Student: The target is UPF0102 protein SAMN02910384_00277 from Pseudobutyrivibrio: MNNRKQGNDFEGLAADYLKRQGYDIIQQNFYCKMGEIDIVAKDESFLVFVEVKYRRTKSKGSAVEAVNFNKMRKICRCADVWLMQHKSPSDVSVRFDVVAIEEGHLSHFKNAFEYIPIC

The starting minibinder is: SEKARSETKLIRRFERDRRVYDFLVGEILARLAKAGGEEAEQAERFLREMNEFWEKVQRDFPREMAAILAE

Here is the predicted structure of the unmutated complex.
Amino acid sequence: MNNRKQGNDFEGLAADYLKRQGYDIIQQNFYCKMGEIDIVAKDESFLVFVEVKYRRTKSKGSAVEAVNFNKMRKICRCADVWLMQHKSPSDVSVRFDVVAIEEGHLSHFKNAFEYIPIC
Amino acid sequence: SEKARSETKLIRRFERDRRVYDFLVGEILARLAKAGGEEAEQAERFLREMNEFWEKVQRDFPREMAAILAE
């Protein structure tokens, strides 16, 4: 299965959805050694890091269950790098969203998980 | 005051960036202790990139502070 190609297609759908919801799309597919962020966007005063998931399985759970803890940590560390590289203000409001696409249905979970600090 | 707030924000950004840098370097060094070949080369490249960027942050900080104080 070509999951990366399908993931890129669904990332475009998620970005289009977010644009229709009034988000400013800043960047797609930010990569660093610690991991990757699918979409970086702005929603009013929030800088939003978005994970896009496509699920074909019947596994039903919260958005948190669909994004495991290791993935959440990787997203947070990539966000740290992004913030440093872009000289983001220390008081910027940051949020982590999930856009889940399952069998033609798009669900948007705002603030799907909290920032995981560096221990 | 607005100037004092700007100074505080810049200091806090620097402290955040230092924490991020320290963590990433530690993670890279721990991986290098276990890695070989291509994995070690990629980790060393990333370390150099992070060091160069951190040096830029350190150079920019006093200049940005001076700009705030000159307002």

All structures and binding outcomes here come from computation, not experiment.

What happens when binder Glu64 changes to Ile?

Tutor: Glu64, on helix 2, forms a salt bridge with target Lys87. Predicted affinity is much lower, and the mutant cannot be placed reliably. Ile has no charge to offer the lysine, which probably explains the loss.

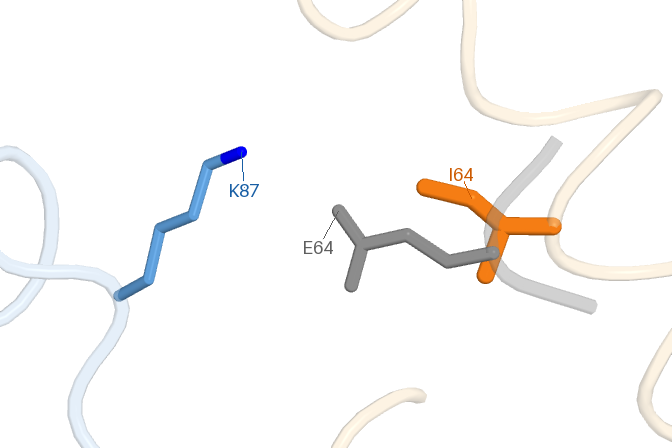
Glu64 to Ile, overlaid on the earlier pose, with the old side chain gray, the new one orange and target Lys87 blue. Only one of the repeated predictions is pictured each time, with dashes for its possible hydrogen bonds; a bond that most other predictions lack is treated as absent in the text.

Student: What about Arg12 to Tyr with Phe23 to Val?

Tutor: On helix 1, Arg12 grazes target Ser90, while Phe23 lies against target Arg77 and Ile118. Predicted affinity is far lower, with no dependable pose. Val may be too small to replace the ring, though either change could be responsible.

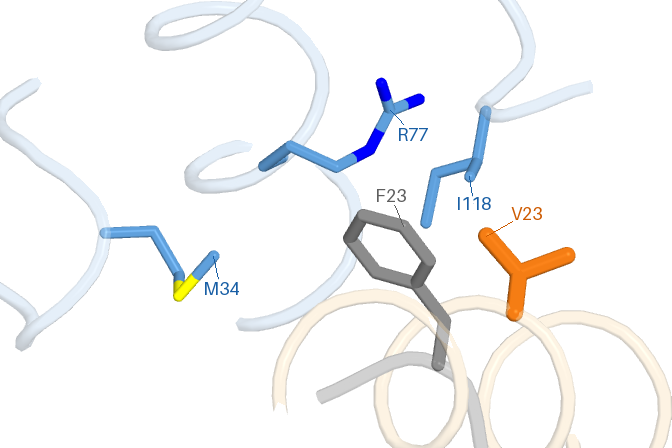
Phe23 to Val, with target Met34, Arg77 and Ile118.

Student: And Lys9 to Leu?

Tutor: Lys9, on helix 1, forms a salt bridge with target Asp91 and a backbone hydrogen bond to target Ser90. Predicted affinity is higher, making this mutant the incumbent, the design to beat. Leu keeps the backbone bond and still touches Asp91, while binder Arg5 takes over the salt bridge, which may make the lysine dispensable.

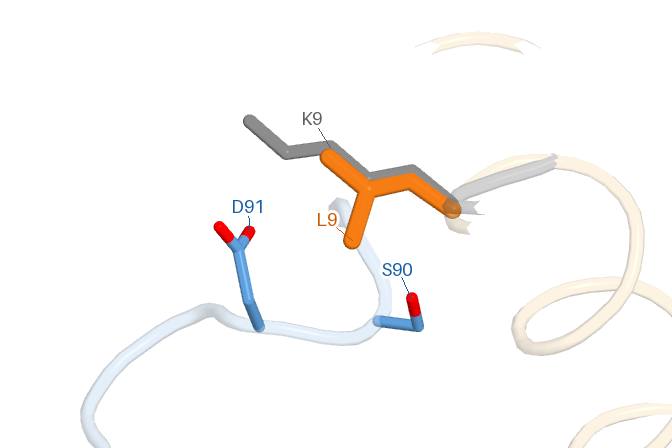
Lys9 to Leu, with target Ser90 and Asp91.

Student: Building on that, Arg19 to Gln with Leu24 to Phe?

Tutor: On helix 1, Arg19 brushes target Ile118, and Leu24 rests against target Met34 and Val81. The pair gives much lower predicted affinity. Gln19 skims target Met84, while Phe24 keeps the leucine's partners and adds target Arg77, Asp80 and Ile118. The ring may fit awkwardly, but the contacts alone do not explain the drop.

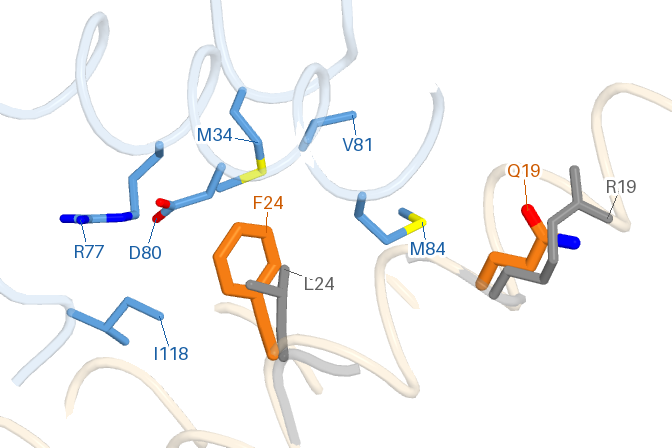
Leu24 to Phe and Arg19 to Gln, with the old binder overlaid on the new pose, near target Met34, Val81 and Met84.

Student: How about Arg13 to Trp with Val20 to Ala?

Tutor: These helix 1 residues touch target Lys87 and Asp80, respectively. Predicted affinity falls far below the incumbent's, and no convincing placement emerges. Added bulk at 13 or lost packing at 20 could be the cause.

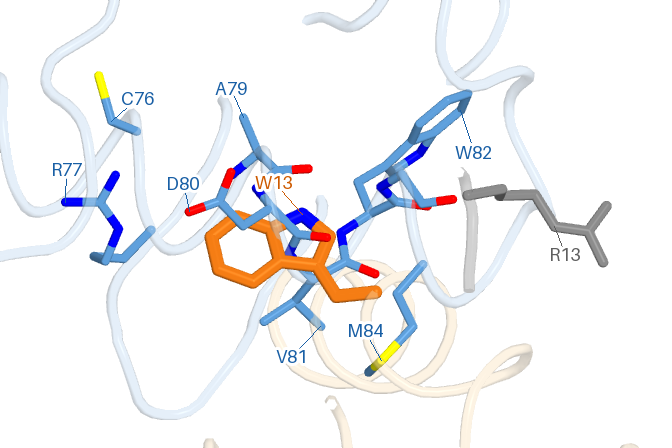
Arg13 to Trp, overlaid on the earlier pose, near target Asp80, Leu83 and Met84.

Student: What does Phe23 to Asp do?

Tutor: It replaces the ring lying against target Arg77 and Ile118, and predicted affinity is much lower. Asp retains only Ile118. Binder Leu24 also loses target Val81, although binder Phe46 gains target Met34. Despite the arginine's charge, this spot seems to prefer a broad nonpolar surface to an acid.

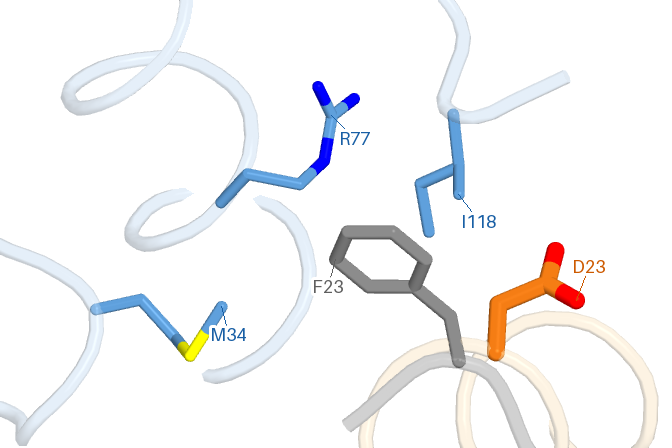
Phe23 to Asp, with target Met34, Arg77 and Ile118.

Student: And Arg16 to Ala with Gln42 to Trp?

Tutor: Arg16, on helix 1, hydrogen-bonds to the backbone of target Ser88 and Pro89; Gln42, on helix 2, just reaches target Lys33. Predicted affinity is lower. The binder sits differently, with Ala16 lacking a steady partner and Trp42 against target Phe10. Either the lost anchor or the new ring might drive that shift.

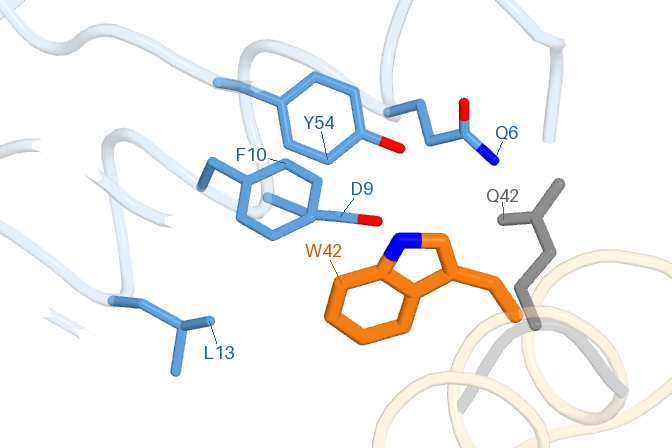
Gln42 to Trp, with the old binder overlaid on the new pose, near target Phe10, Leu13 and Tyr54.

Student: What about Glu15 to Gln with Leu24 to Met?

Tutor: Glu15, on helix 1, has no lasting target contact, while Leu24 meets target Met34 and Val81. This mutant has far lower predicted affinity. Its placement is too uncertain for contacts to show why, or which change matters.

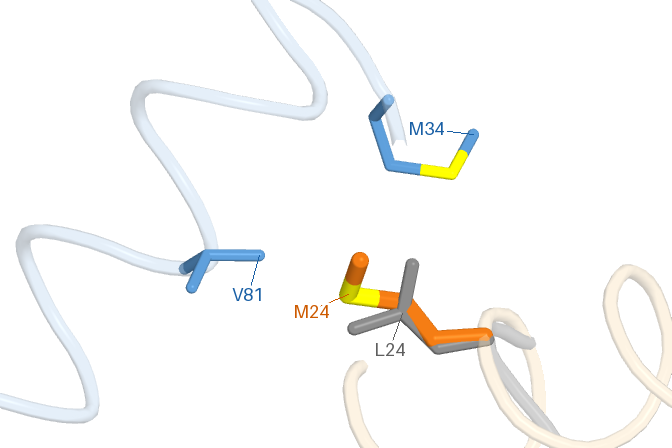
Leu24 to Met, overlaid on the earlier pose, with target Met34 and Val81.

Student: Arg12 to Leu with Arg13 to Ser?

Tutor: Arg12 lightly touches target Ser90, and Arg13 leans on target Lys87. Predicted affinity is much lower, without a trustworthy pose. Ser may be too short to reach that loop, and losing both positive charges could also matter.

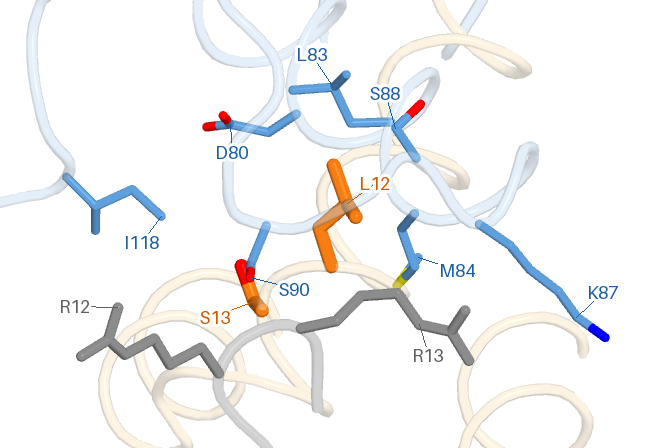
Arg13 to Ser and Arg12 to Leu, overlaid on the earlier pose, near target Lys87, Ser88 and Ser90.

Student: How does Leu24 to Met fare with Phe46 to Asp?

Tutor: Leu24 contacts target Met34 and Val81; Phe46, on helix 2, contacts target Lys33. Predicted affinity is higher, and both changes join the incumbent. Met24 keeps those partners and adds Lys33, with which Asp46 forms a salt bridge. Binder Val20 gains target Val81 and Met84, and binder Phe23 gains target Met34. Charge pairing and flexible packing may both help, but neither change is tested alone.

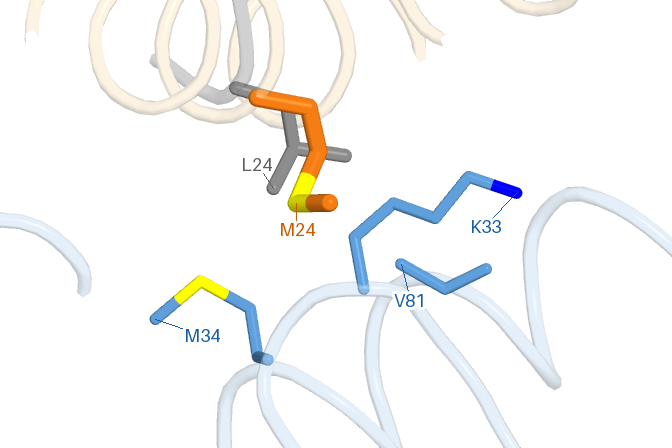
Leu24 to Met, with target Lys33, Met34 and Val81.

Student: Then Phe23 to Gly with Asp46 to Tyr?

Tutor: Phe23 now covers target Met34, Arg77 and Ile118, and Asp46 pairs with target Lys33. Predicted affinity comes out far lower. Gly23 scarcely reaches Ile118, Tyr46 touches Lys33 and Met34 without a salt bridge, and binder Val20 loses target Val81 and Met84. Removing the ring and removing the charge are both plausible causes.

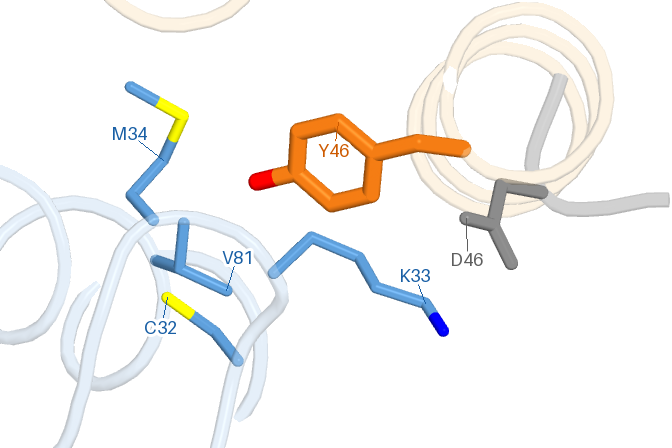
Asp46 to Tyr, near target Lys33, Met34 and Val81.

Student: What about Glu71 to Gln?

Tutor: Glu71 ends the binder chain and has no steady target partner. Predicted affinity is about the same, so the incumbent stays. Gln finds no partner either, so the charge here probably matters little.

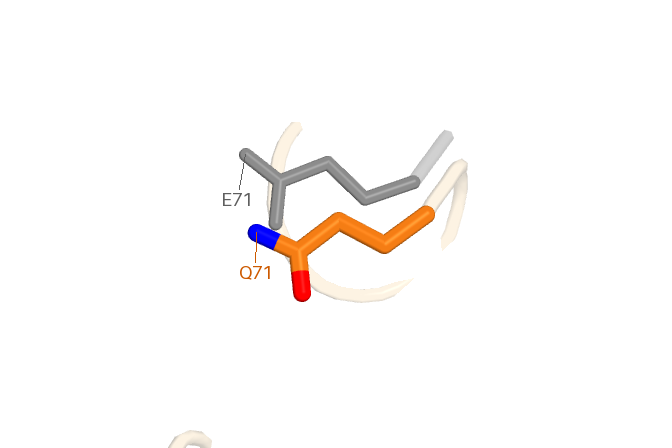
Glu71 to Gln, with no target residue close enough to draw.

Student: And Glu49 to Leu?

Tutor: In the incumbent, Glu49 on helix 2 forms a salt bridge with target Lys33. The change leaves predicted affinity much lower. Leu makes no stable target contact, and although binder Met50 and Trp54 now reach target Met84, that apparently cannot make up for the lost charge pair.

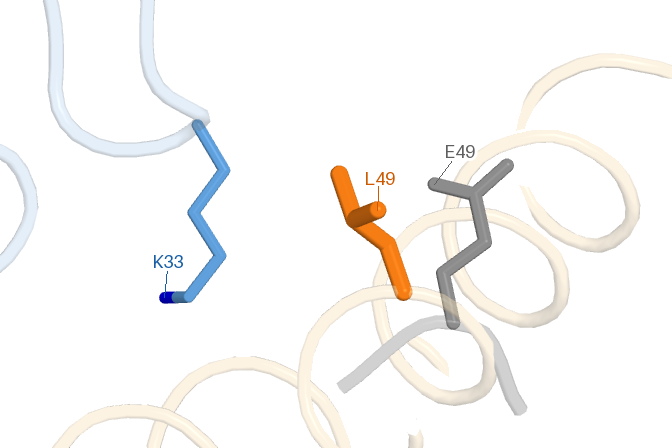
Glu49 to Leu, with target Lys33.

Student: Arg12 to Pro with Arg19 to Lys?

Tutor: The arginines only graze target Ser90 and Ile118, respectively. Predicted affinity is lower. Those light contacts persist, so they offer no explanation, but proline lacks a backbone amide hydrogen and may disturb helix 1.

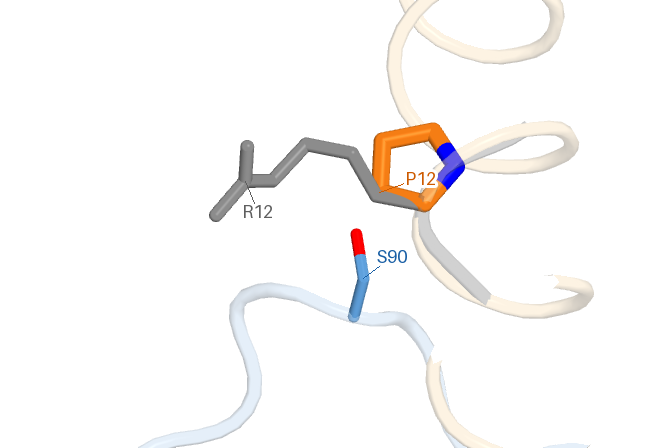
Arg12 to Pro, with target Ser90.

Student: What happens with Asp17 to Ser and Glu64 to Tyr?

Tutor: Asp17, on helix 1, sits against target Met84, and Glu64 pairs with target Lys87. Predicted affinity is far lower. The binder adopts another pose, where neither new residue steadily engages the target. This fits a need for the acid at 64, as the Ile mutant suggests, though Ser17 may contribute.

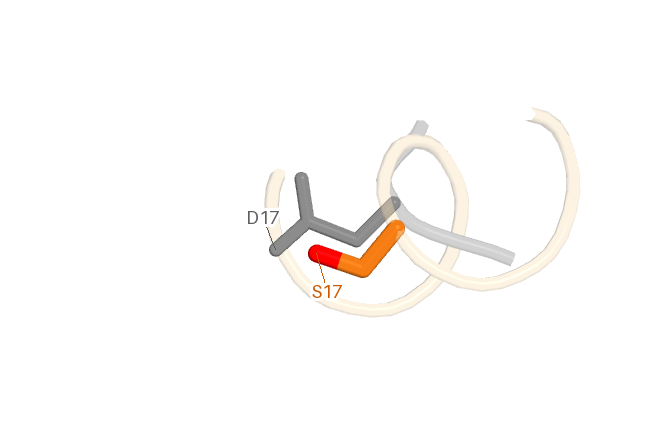
Asp17 to Ser, with the old binder overlaid on the new pose and no target residue close enough to draw.

Student: How about Val20 to Thr with Phe23 to Trp?

Tutor: Val20 touches target Asp80, Val81 and Met84; Phe23 touches target Met34, Arg77 and Ile118. Predicted affinity is essentially unchanged, and the incumbent remains. All those contacts survive, probably because Thr resembles Val in shape and Trp still supplies an aromatic face.

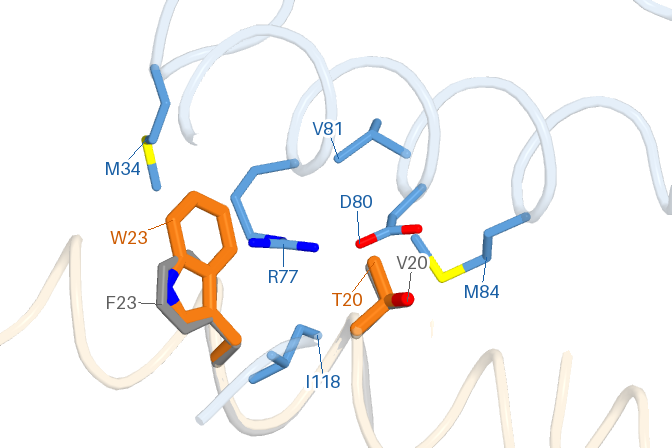
Val20 to Thr and Phe23 to Trp, with target Met34, Arg77, Asp80, Val81, Met84 and Ile118.

Student: And Arg31 to Asp with Phe53 to Leu?

Tutor: Arg31, on helix 1, brushes target Lys33; Phe53, on helix 2, rests on target Met84 and Gln85. Predicted affinity is higher, so this becomes the incumbent. Asp31 forms a salt bridge with Lys33, while binder Asp46 and Glu49 lose theirs and binder Glu27 leaves target Met34. Leu53 keeps the ring's partners, binder Trp54 and Val57 gain Met84, and binder Ile28 gains Lys33. Reversing the charge may turn repulsion into attraction, and the smaller Leu may let its neighbors close in; their effects cannot be separated.

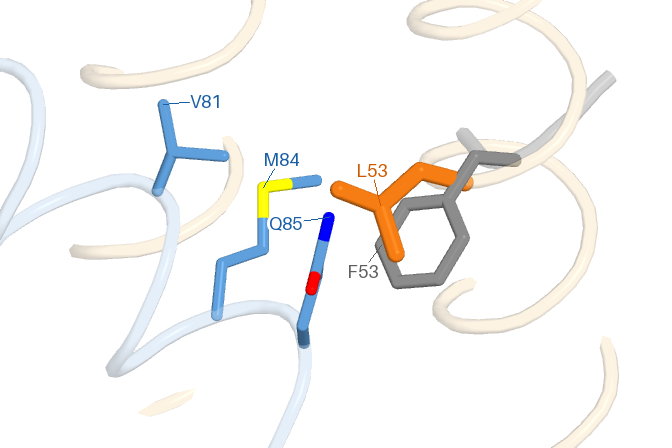
Phe53 to Leu, with target Val81, Met84 and Gln85.

Student: What about Arg12 to His with Arg13 to Asn?

Tutor: Arg12 skims target Ser90, and Arg13 lies along target Lys87. This pair has lower predicted affinity. His12 has no steady partner, and Asn13 only grazes Ser90. Binder Leu9 and Arg16 lose their hydrogen bonds to that target loop, suggesting that one or both arginines help hold helix 1 against it.

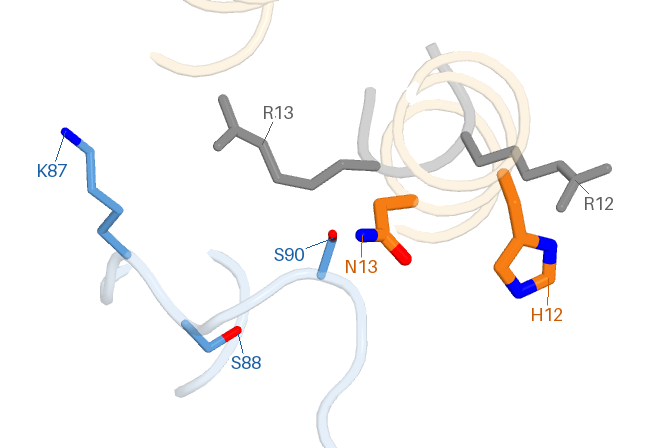
Arg13 to Asn and Arg12 to His, with target Lys87, Ser88 and Ser90.

Student: Which design comes out best overall?

Tutor: The one carrying Lys9 to Leu, Leu24 to Met, Arg31 to Asp, Phe46 to Asp and Phe53 to Leu. Its interface is confidently modelled, and its predicted affinity is much higher than the starting design's. Its sequence is: SEKARSETLLIRRFERDRRVYDFMVGEILADLAKAGGEEAEQAERDLREMNELWEKVQRDFPREMAAILAE

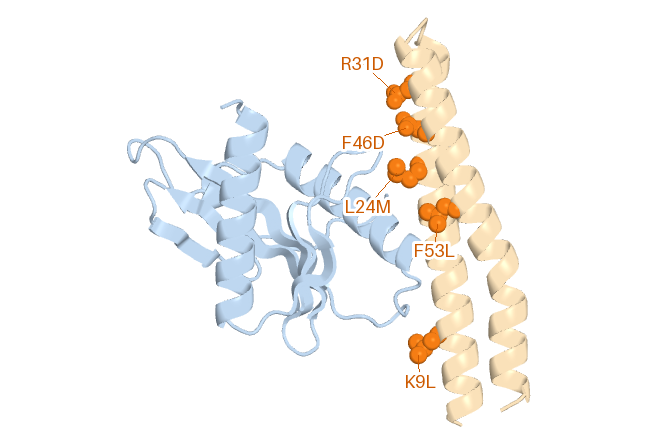
The whole final complex, with the target pale blue, the binder pale orange and side chains that differ from the start as orange spheres.

Student: So what does this target want from a binder?

Tutor: The predictions favor nonpolar packing flanked by charge pairs. Target Met34, Val81 and Met84 suit a compact branched residue at binder position 20, an aromatic at 23, and Leu or Met at 24, with hydrophobic support from 53, 54 and 57.

They also favor acids facing the target's lysines: binder Asp60 and Glu64 for Lys87, and Asp31, or Asp46 with Glu49, for Lys33. The target loop from Lys87 to Asp91 is held by binder Arg5, Arg13, Arg16 and the backbone of Leu9.

The clearest things to avoid are an acid at 23 and hydrophobic replacements for acids engaged in salt bridges. Paired changes also argue, less firmly, against small residues at 23, Phe at 24, proline in helix 1, and replacing Arg13 or Arg16.